# A nanobody against a bacterial nuclear transport factor 2 family protein

The target, a bacterial nuclear transport factor 2 family protein: MSKKGTKETNAVLDNHLAAGLRGDTEGVLSDFTEGSVLFLPQGPVRGIAELRGFYGAFLTKPPPGFPKAFELLRRDVDGEVAYIVWKAEPGILLATDTFLVRDGKIMVQTFAASFAA

The starting binder, a nanobody: QVQLQESGGGLVQAGGSLRLSCAASGRSIINFEMGWYRQAPGKERELVATINVIGMAEYADSVRGRFTIARDNAKNTVYLQMNSLNPEDTAVYYCNAEFHGGSSGEHYDYWGQGTQVTVSS

Predicted starting complex, target first:
């Protein structure tokens, strides 16, 4: 049984991945709001100004292998929540993200990754 | 516009440990690649470790396995945990914040004033 919001969450995730893979910072930001937070192991990134800085820096100088070697290993969408597992070798051996999507916007994202030594 | 202040240096015996801190002010470090460099007397400054915005770290071969760089964006601070220290690690250690300006090509960085680490045999 599909939960309410599954179609919307899938659409937001599709845009997030497509924009990120083409290096489009403003395209990525279109799915965020001032209330959005990205949780990283290094601490949270809150609101559009900080998210623009973070994604701008990431997409301008990505780890080796991103985006060309991006490989989606798992994608689960259930109502307002999306979960992905991916890699982009040689820089990113494994990464996970979780997204909470409401009203067509990412309210919460988590990200963690394992890197080559 | 970004000010970096190192702390945690000092005198330690070989085999010991130290943790350096670099507190940033003026701007958030969220969009900077952060790093530690060191300079021993009579030598050129050399890279020790860097950590990018997603937490990917790189290390000089001479410190790999012994040193760990970490960032805490909420505290606007970067750390260098130094274990198994030896006298060759004696140097002034400098914090660096580097910005890459994307398609515009702007590159600039900020440096701290340094903290002395001395490892006695």
């Amino acid at each position: 049984m599909s939960k309410k919001g599954t179609k919307e969450t899938n659409a937001v995730l599709d845009n997030h991945l497509a924009a990120g893979l083409r290096g489009d910072t403003e395209g990525v930001l279109s799915d965020f709001t001032e209330g959005s937070v990205l949780f990283l192991p290094q601490g949270p990134v809150r609101g559009i100004a900080e998210l623009r800085g973070f994604y701008g820096a990431f997409l301008t100088k990505p780890p080796p292998g991103f985006p060309k070697a991006f490989e989606l290993l798992r994608r689960d969408v259930d109502g307002e929540v999306a979960y992905i597992v991916w890699k982009a070798e040689p820089g990113i051996l494994l990464a996970t993200d979780t997204f909470l999507v409401r009203d067509g916007k990412i309210m919460v994202q988590t990200f963690a990754a394992s890197f080559a030594a | 516009q970004v000010q970096l202040q190192e702390s945690g240096g000092g005198l330690v015996q070989a085999g010991g440990s130290l943790r350096l801190s670099c507190a940033a002010s003026g701007r958030s470090i969220i969009n900077f690649e952060m790093g530690w460099y060191r300079q021993a007397p009579g030598k050129e400054r050399e890279l020790v470790a860097t950590i990018n915005v997603i937490g990917m770290a790189e290390y000089a071969d001479s410190v790999r396995g012994r040193f760990t760089i970490a960032r805490d964006n909420a505290k606007n601070t970067v750390y260098l945990q130094m274990n198994s220290l030896n006298p060759e690690d004696t140097a002034v250690y400098y914090c660096n914040a580097e910005f890459h300006g994307g398609s515009s090509g702007e590159h600039y960085d900020y440096w701290g004033q340094g903290t002395q680490v001395t490892v006695s045999s």

Residues are numbered sequentially along each chain, without an antibody numbering scheme. All structures and binding effects here are computed predictions, and none has been measured.

The site on the target combines helical residues (E50, G53, F54, A57, F58), strand residues (V45, F111, F115) and loop residues (Q42, K61, P63, P64). The binder's CDR1 lies along the helix, CDR2 meets a hydrophobic patch, CDR3 reaches K61, and framework residues R71 and N73 meet Q42. Each step makes one substitution in the running best, which is initially the starting binder.

## CDR3, the helix face and target K61

Step 1 is H107S, at a CDR3 histidine with no lasting target contact. The variant is predicted to bind about as strongly as the running best, and is not kept. Serine makes no lasting contact either, so this side chain probably contributes little.

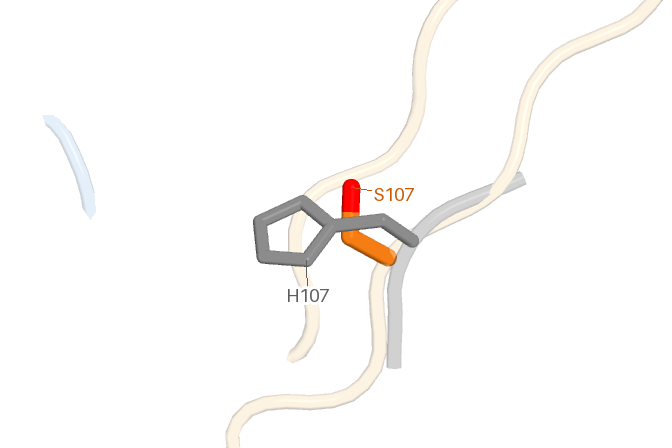
Binder H107S, with no target residue near enough to draw; close-ups show the old side chain in gray, the new one in orange and target residues in blue. Only one of the repeated predictions is pictured each time, with dashes for its possible hydrogen bonds; some don't hold up in repeat predictions, and the text doesn't count them.

Step 2 is V53L, at a CDR2 valine resting against target F54, A57 and F58. This binder should bind less avidly than the running best. Leucine gains a backbone hydrogen bond to target Q42 but keeps only A57 of those partners, and binder H100 stops pressing against target K61. The longer side chain seems to fit poorly beside the two rings.

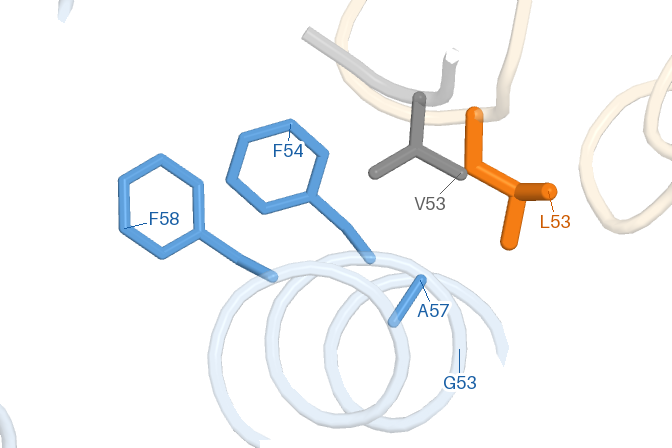
Binder V53L with target G53, F54, A57 and F58.

Step 3 is E33R, at a CDR1 glutamate that forms a salt bridge with target K61. All told, the variant is predicted to bind far more weakly. Arginine puts a positive charge beside the lysine, and binder H100 again loses its close fit against K61. Turning attraction into repulsion is the likely cause.

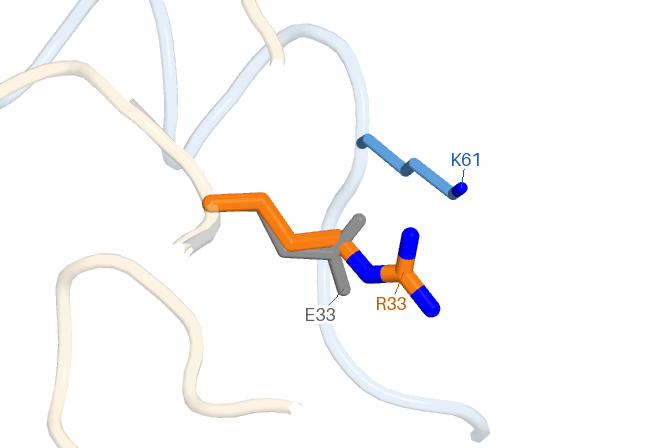
Binder E33R with target K61.

## CDR2 and the hydrophobic patch

Step 4 is M56F, at a methionine lying against target P63, P64 and F115. Predicted affinity is essentially unaltered, so methionine stays. Phenylalanine keeps those partners and adds target G91. Elsewhere, binder N31 gains a hydrogen bond to the backbone of target F54, while binder I30 loses F54 and binder H100 no longer leans on K61. Either large nonpolar side chain appears able to cover this patch.

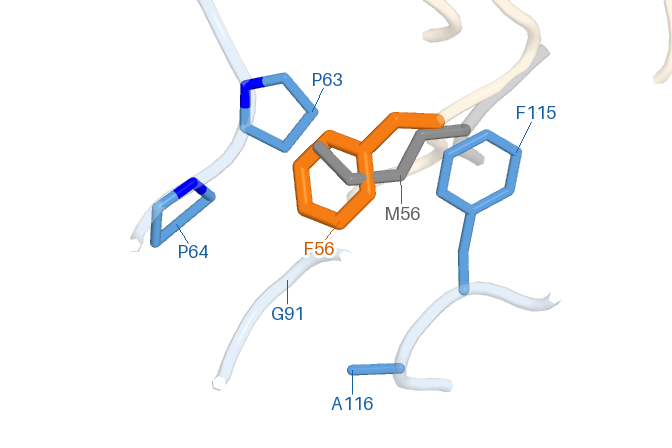
Binder M56F with target P63, P64, G91, F115 and A116.

Step 5 is G55Y, at a glycine that only grazes target Q42 and F115. On this prediction, the substitution would make binding much weaker. The complex cannot be modelled reliably, so there are no new contacts to read. There may be no room for a ring, or the loop may need a backbone shape that glycine adopts most easily.

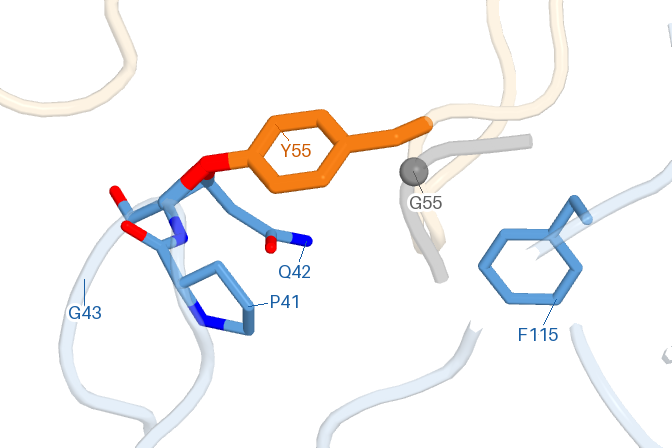
Binder G55Y with target P41, Q42, G43 and F115.

Step 6 is V53W, again replacing the valine that meets target F54, A57 and F58. With tryptophan, the binder is expected to bind far less strongly. The new residue touches target A57, F58 and K61 and makes a backbone hydrogen bond to Q42, but it loses F54, and binder I54 loses target F111. Its bulk probably shifts CDR2 out of place.

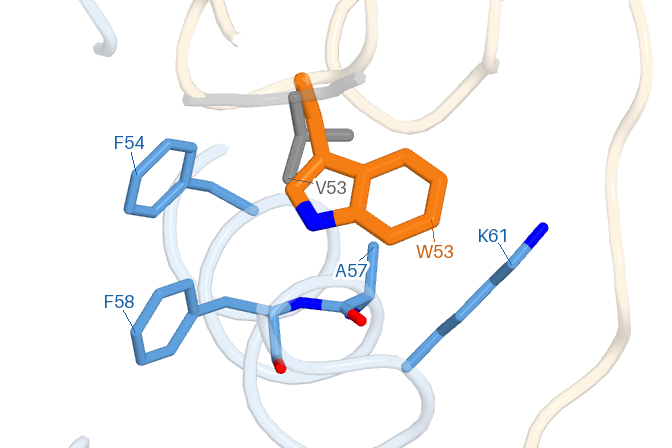
Binder V53W with target F54, A57, F58 and K61.

## CDR1 beside the interface

Step 7 is F32M, at a phenylalanine that has no persistent contact with the target. The variant should bind more avidly, and it becomes the running best, so later steps all carry M32. Methionine has no persistent contact either, and the contacts do not explain the gain. An effect on how CDR1 sits is possible.

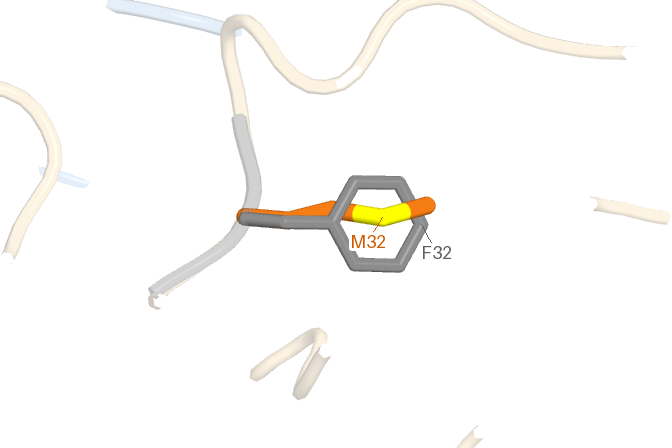
Binder F32M, with no target residue near enough to draw.

## CDR2 positions 54 to 56

Step 8 is G55L, at the glycine that lightly brushes target Q42 and F115. All told, predicted binding is much weaker. Leucine contacts target P41 and Q42, and binder V53 gains a backbone hydrogen bond to Q42, but binder I30 loses target E50 and F54. Together with tyrosine, this suggests that bulk here disturbs the wider interface.

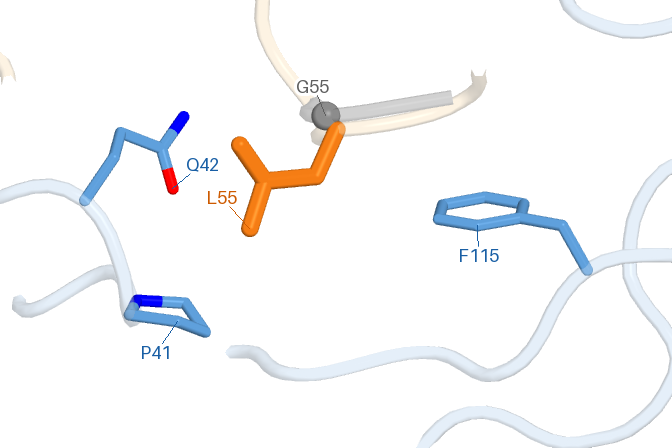
Binder G55L with target P41, Q42 and F115.

Step 9 is M56S, replacing the methionine that covers target P63, P64 and F115. Predicted affinity is reduced. Serine retains only F115, and is probably too short and polar to cover the prolines.

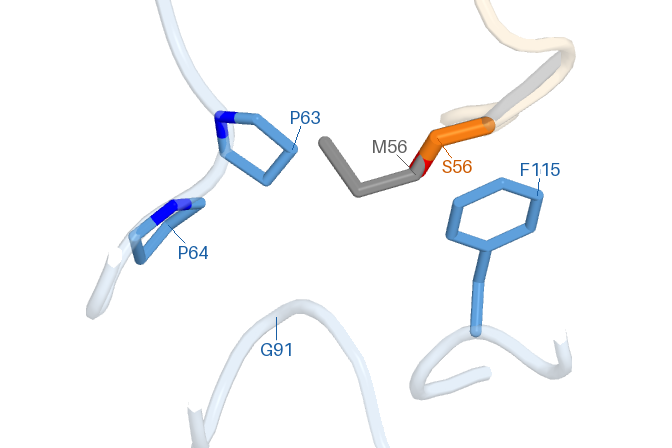
Binder M56S with target P63, P64, G91 and F115.

Step 10 is M56P, at the same methionine with the same partners. On this prediction, binding would be far weaker. No dependable bound arrangement emerges. Proline lacks methionine's reach and restricts the backbone, which may distort CDR2.

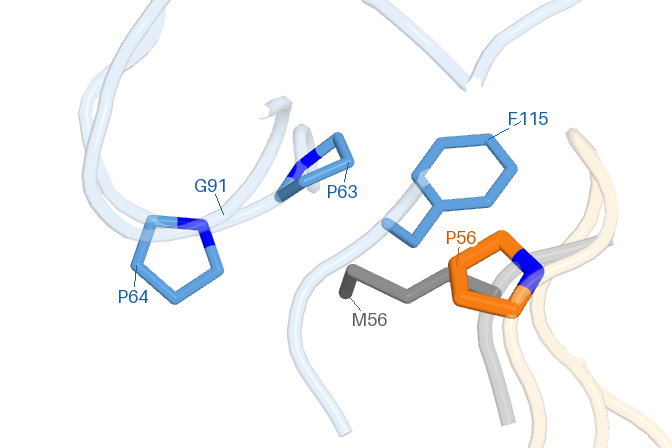
Binder M56P with target P63, P64, G91 and F115.

Step 11 is I54M, at an isoleucine nestled among target F54, F58, P63, F111 and F115. The edited binder is predicted to bind less strongly. Methionine gains a backbone hydrogen bond to target Q42 and keeps these partners except F54. Branched isoleucine likely fills the aromatic pocket better than a flexible, unbranched chain.

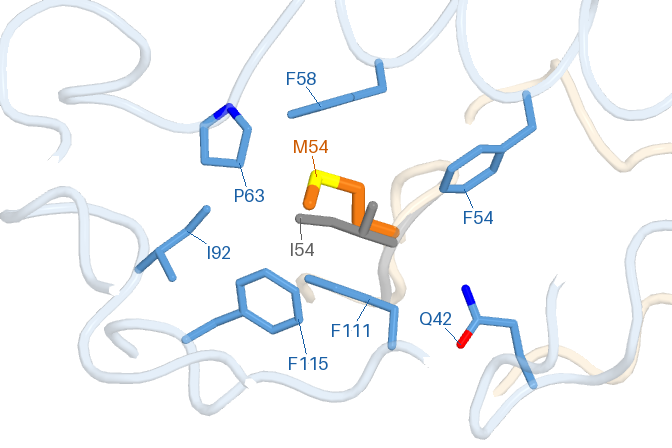
Binder I54M with target Q42, F54, F58, P63, I92, F111 and F115.

Step 12 is M56N, returning to the methionine on target P63, P64 and F115. This binder should bind far less avidly than the running best. Like serine, asparagine keeps only F115, and a polar amide probably suits this nonpolar surface poorly. The contacts do not show why it fares worse than serine.

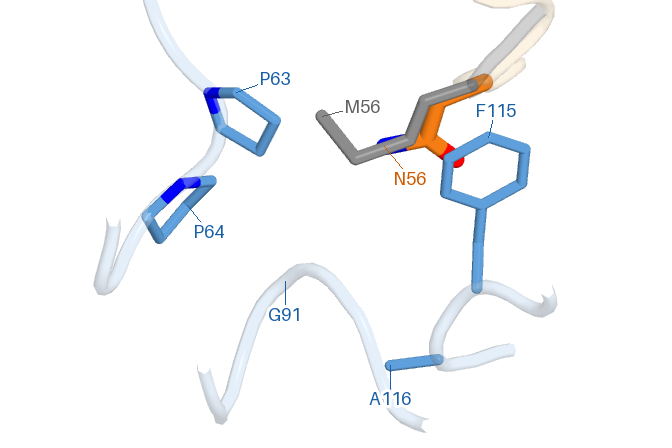
Binder M56N with target P63, P64, G91, F115 and A116.

## CDR1 and CDR2 along the target helix

Step 13 is N31Q, at a CDR1 asparagine lying against target G53. All told, the variant is predicted to bind much as before, and is not carried forward. Glutamine makes the same contact, so the longer amide seems to add nothing.

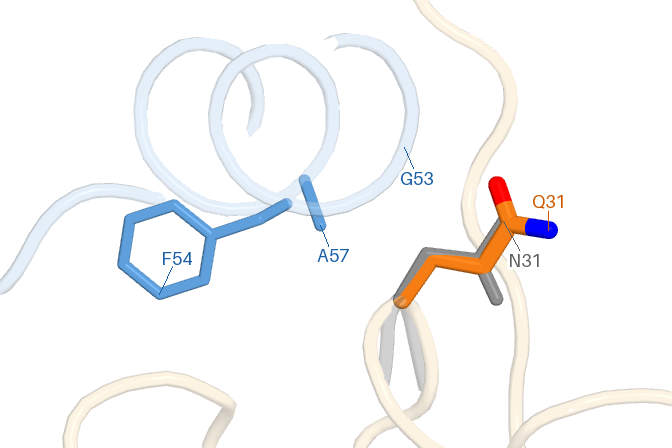
Binder N31Q with target G53, F54 and A57.

Step 14 is V53F, at the valine facing target F54, A57 and F58. Predicted affinity is severely compromised. The modelling leaves the binder's placement uncertain. Leucine, tryptophan and phenylalanine all fare worse than valine, which suggests that space here is tight.

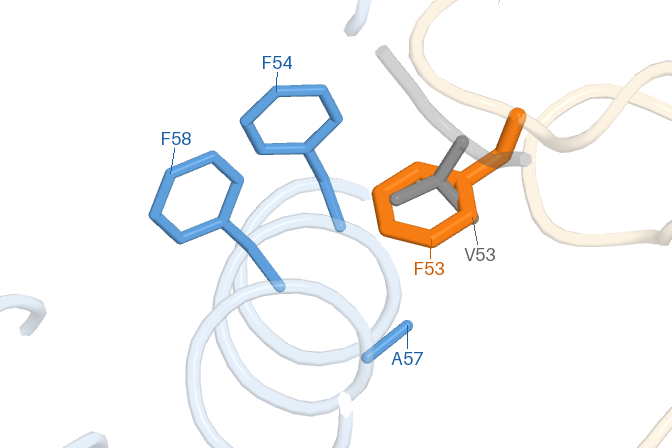
Binder V53F with target F54, A57 and F58.

Step 15 is I54G, removing the side chain that sits among target F54, F58, P63, F111 and F115. On this prediction, binding would be much weaker. No trustworthy model of the complex results. Glycine presumably leaves the pocket empty, a greater loss than methionine's imperfect fit.

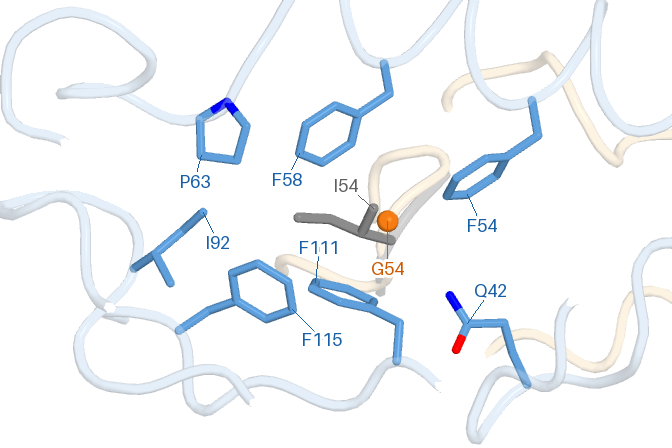
Binder I54G with target Q42, F54, F58, P63, I92, F111 and F115.

Step 16 is I30Y, at a CDR1 isoleucine touching target V45, E50 and F54. With tyrosine, the binder is expected to bind less strongly. Tyrosine contacts target E50, G53 and F54 and hydrogen bonds to the E50 backbone, but loses V45. The new bond apparently does not make up for isoleucine's fit between strand and helix.

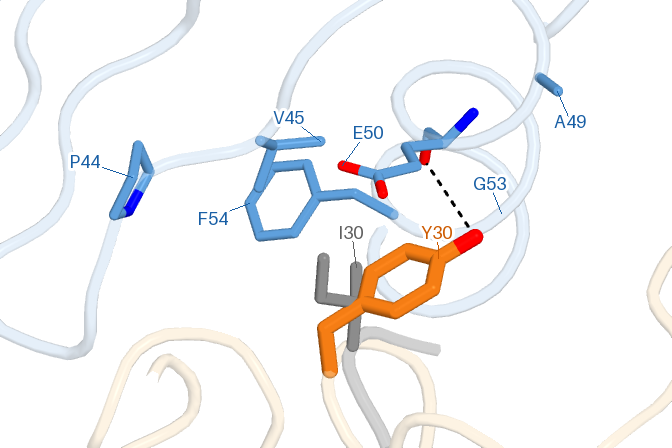
Binder I30Y with target P44, V45, A49, E50, G53 and F54.

Step 17 is N31P, at the asparagine beside target G53. The variant should bind more avidly, and it becomes the running best. Proline keeps the G53 contact, while framework N73 of the binder now touches target G43 and hydrogen bonds to its backbone. Since glutamine made little difference, proline may act by stiffening CDR1 and helping the binder settle against the target.

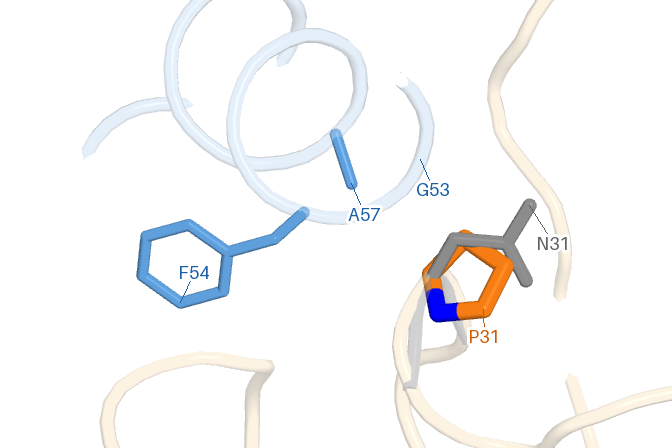
Binder N31P with target G53, F54 and A57.

## The whole interface

The best design overall carries N31P and F32M. It is predicted to bind far more strongly than the starting binder, and its interface is modelled with confidence.

Its sequence: QVQLQESGGGLVQAGGSLRLSCAASGRSIIPMEMGWYRQAPGKERELVATINVIGMAEYADSVRGRFTIARDNAKNTVYLQMNSLNPEDTAVYYCNAEFHGGSSGEHYDYWGQGTQVTVSS

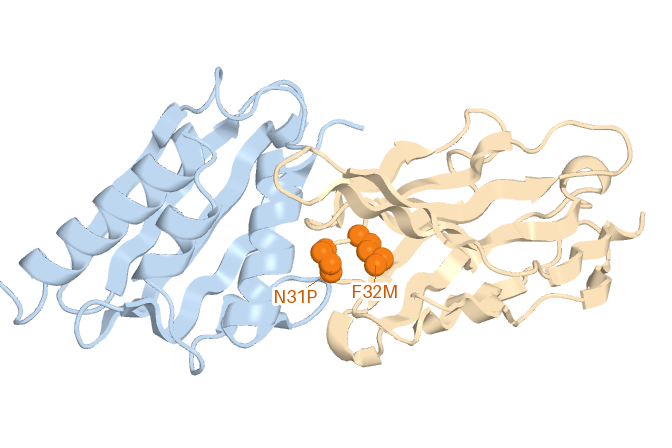
The final complex, with the target in pale blue, the binder in pale orange and the side chains that differ from the start as orange spheres.

The predictions favor a closely fitted hydrophobic CDR2. On the binder, that means a compact valine at 53 against the target helix, isoleucine at 54 in the aromatic pocket, glycine at 55, and a large nonpolar residue, methionine or phenylalanine, at 56 over target P63, P64 and F115. In CDR1 they favor isoleucine at 30, proline at 31, methionine at 32, and a negative charge at 33 to pair with target K61. Binder H100, R71 and N73 complete the modelled interface, though no step tests them.

The predictions argue against extra bulk at binder positions 30, 53 and 55, an unbranched or missing side chain at 54, small polar residues or proline at 56, and a positive charge facing target K61. Several variants gain a hydrogen bond yet are predicted to bind more weakly, so preserving the hydrophobic fit appears to matter more on this target than adding polar contacts.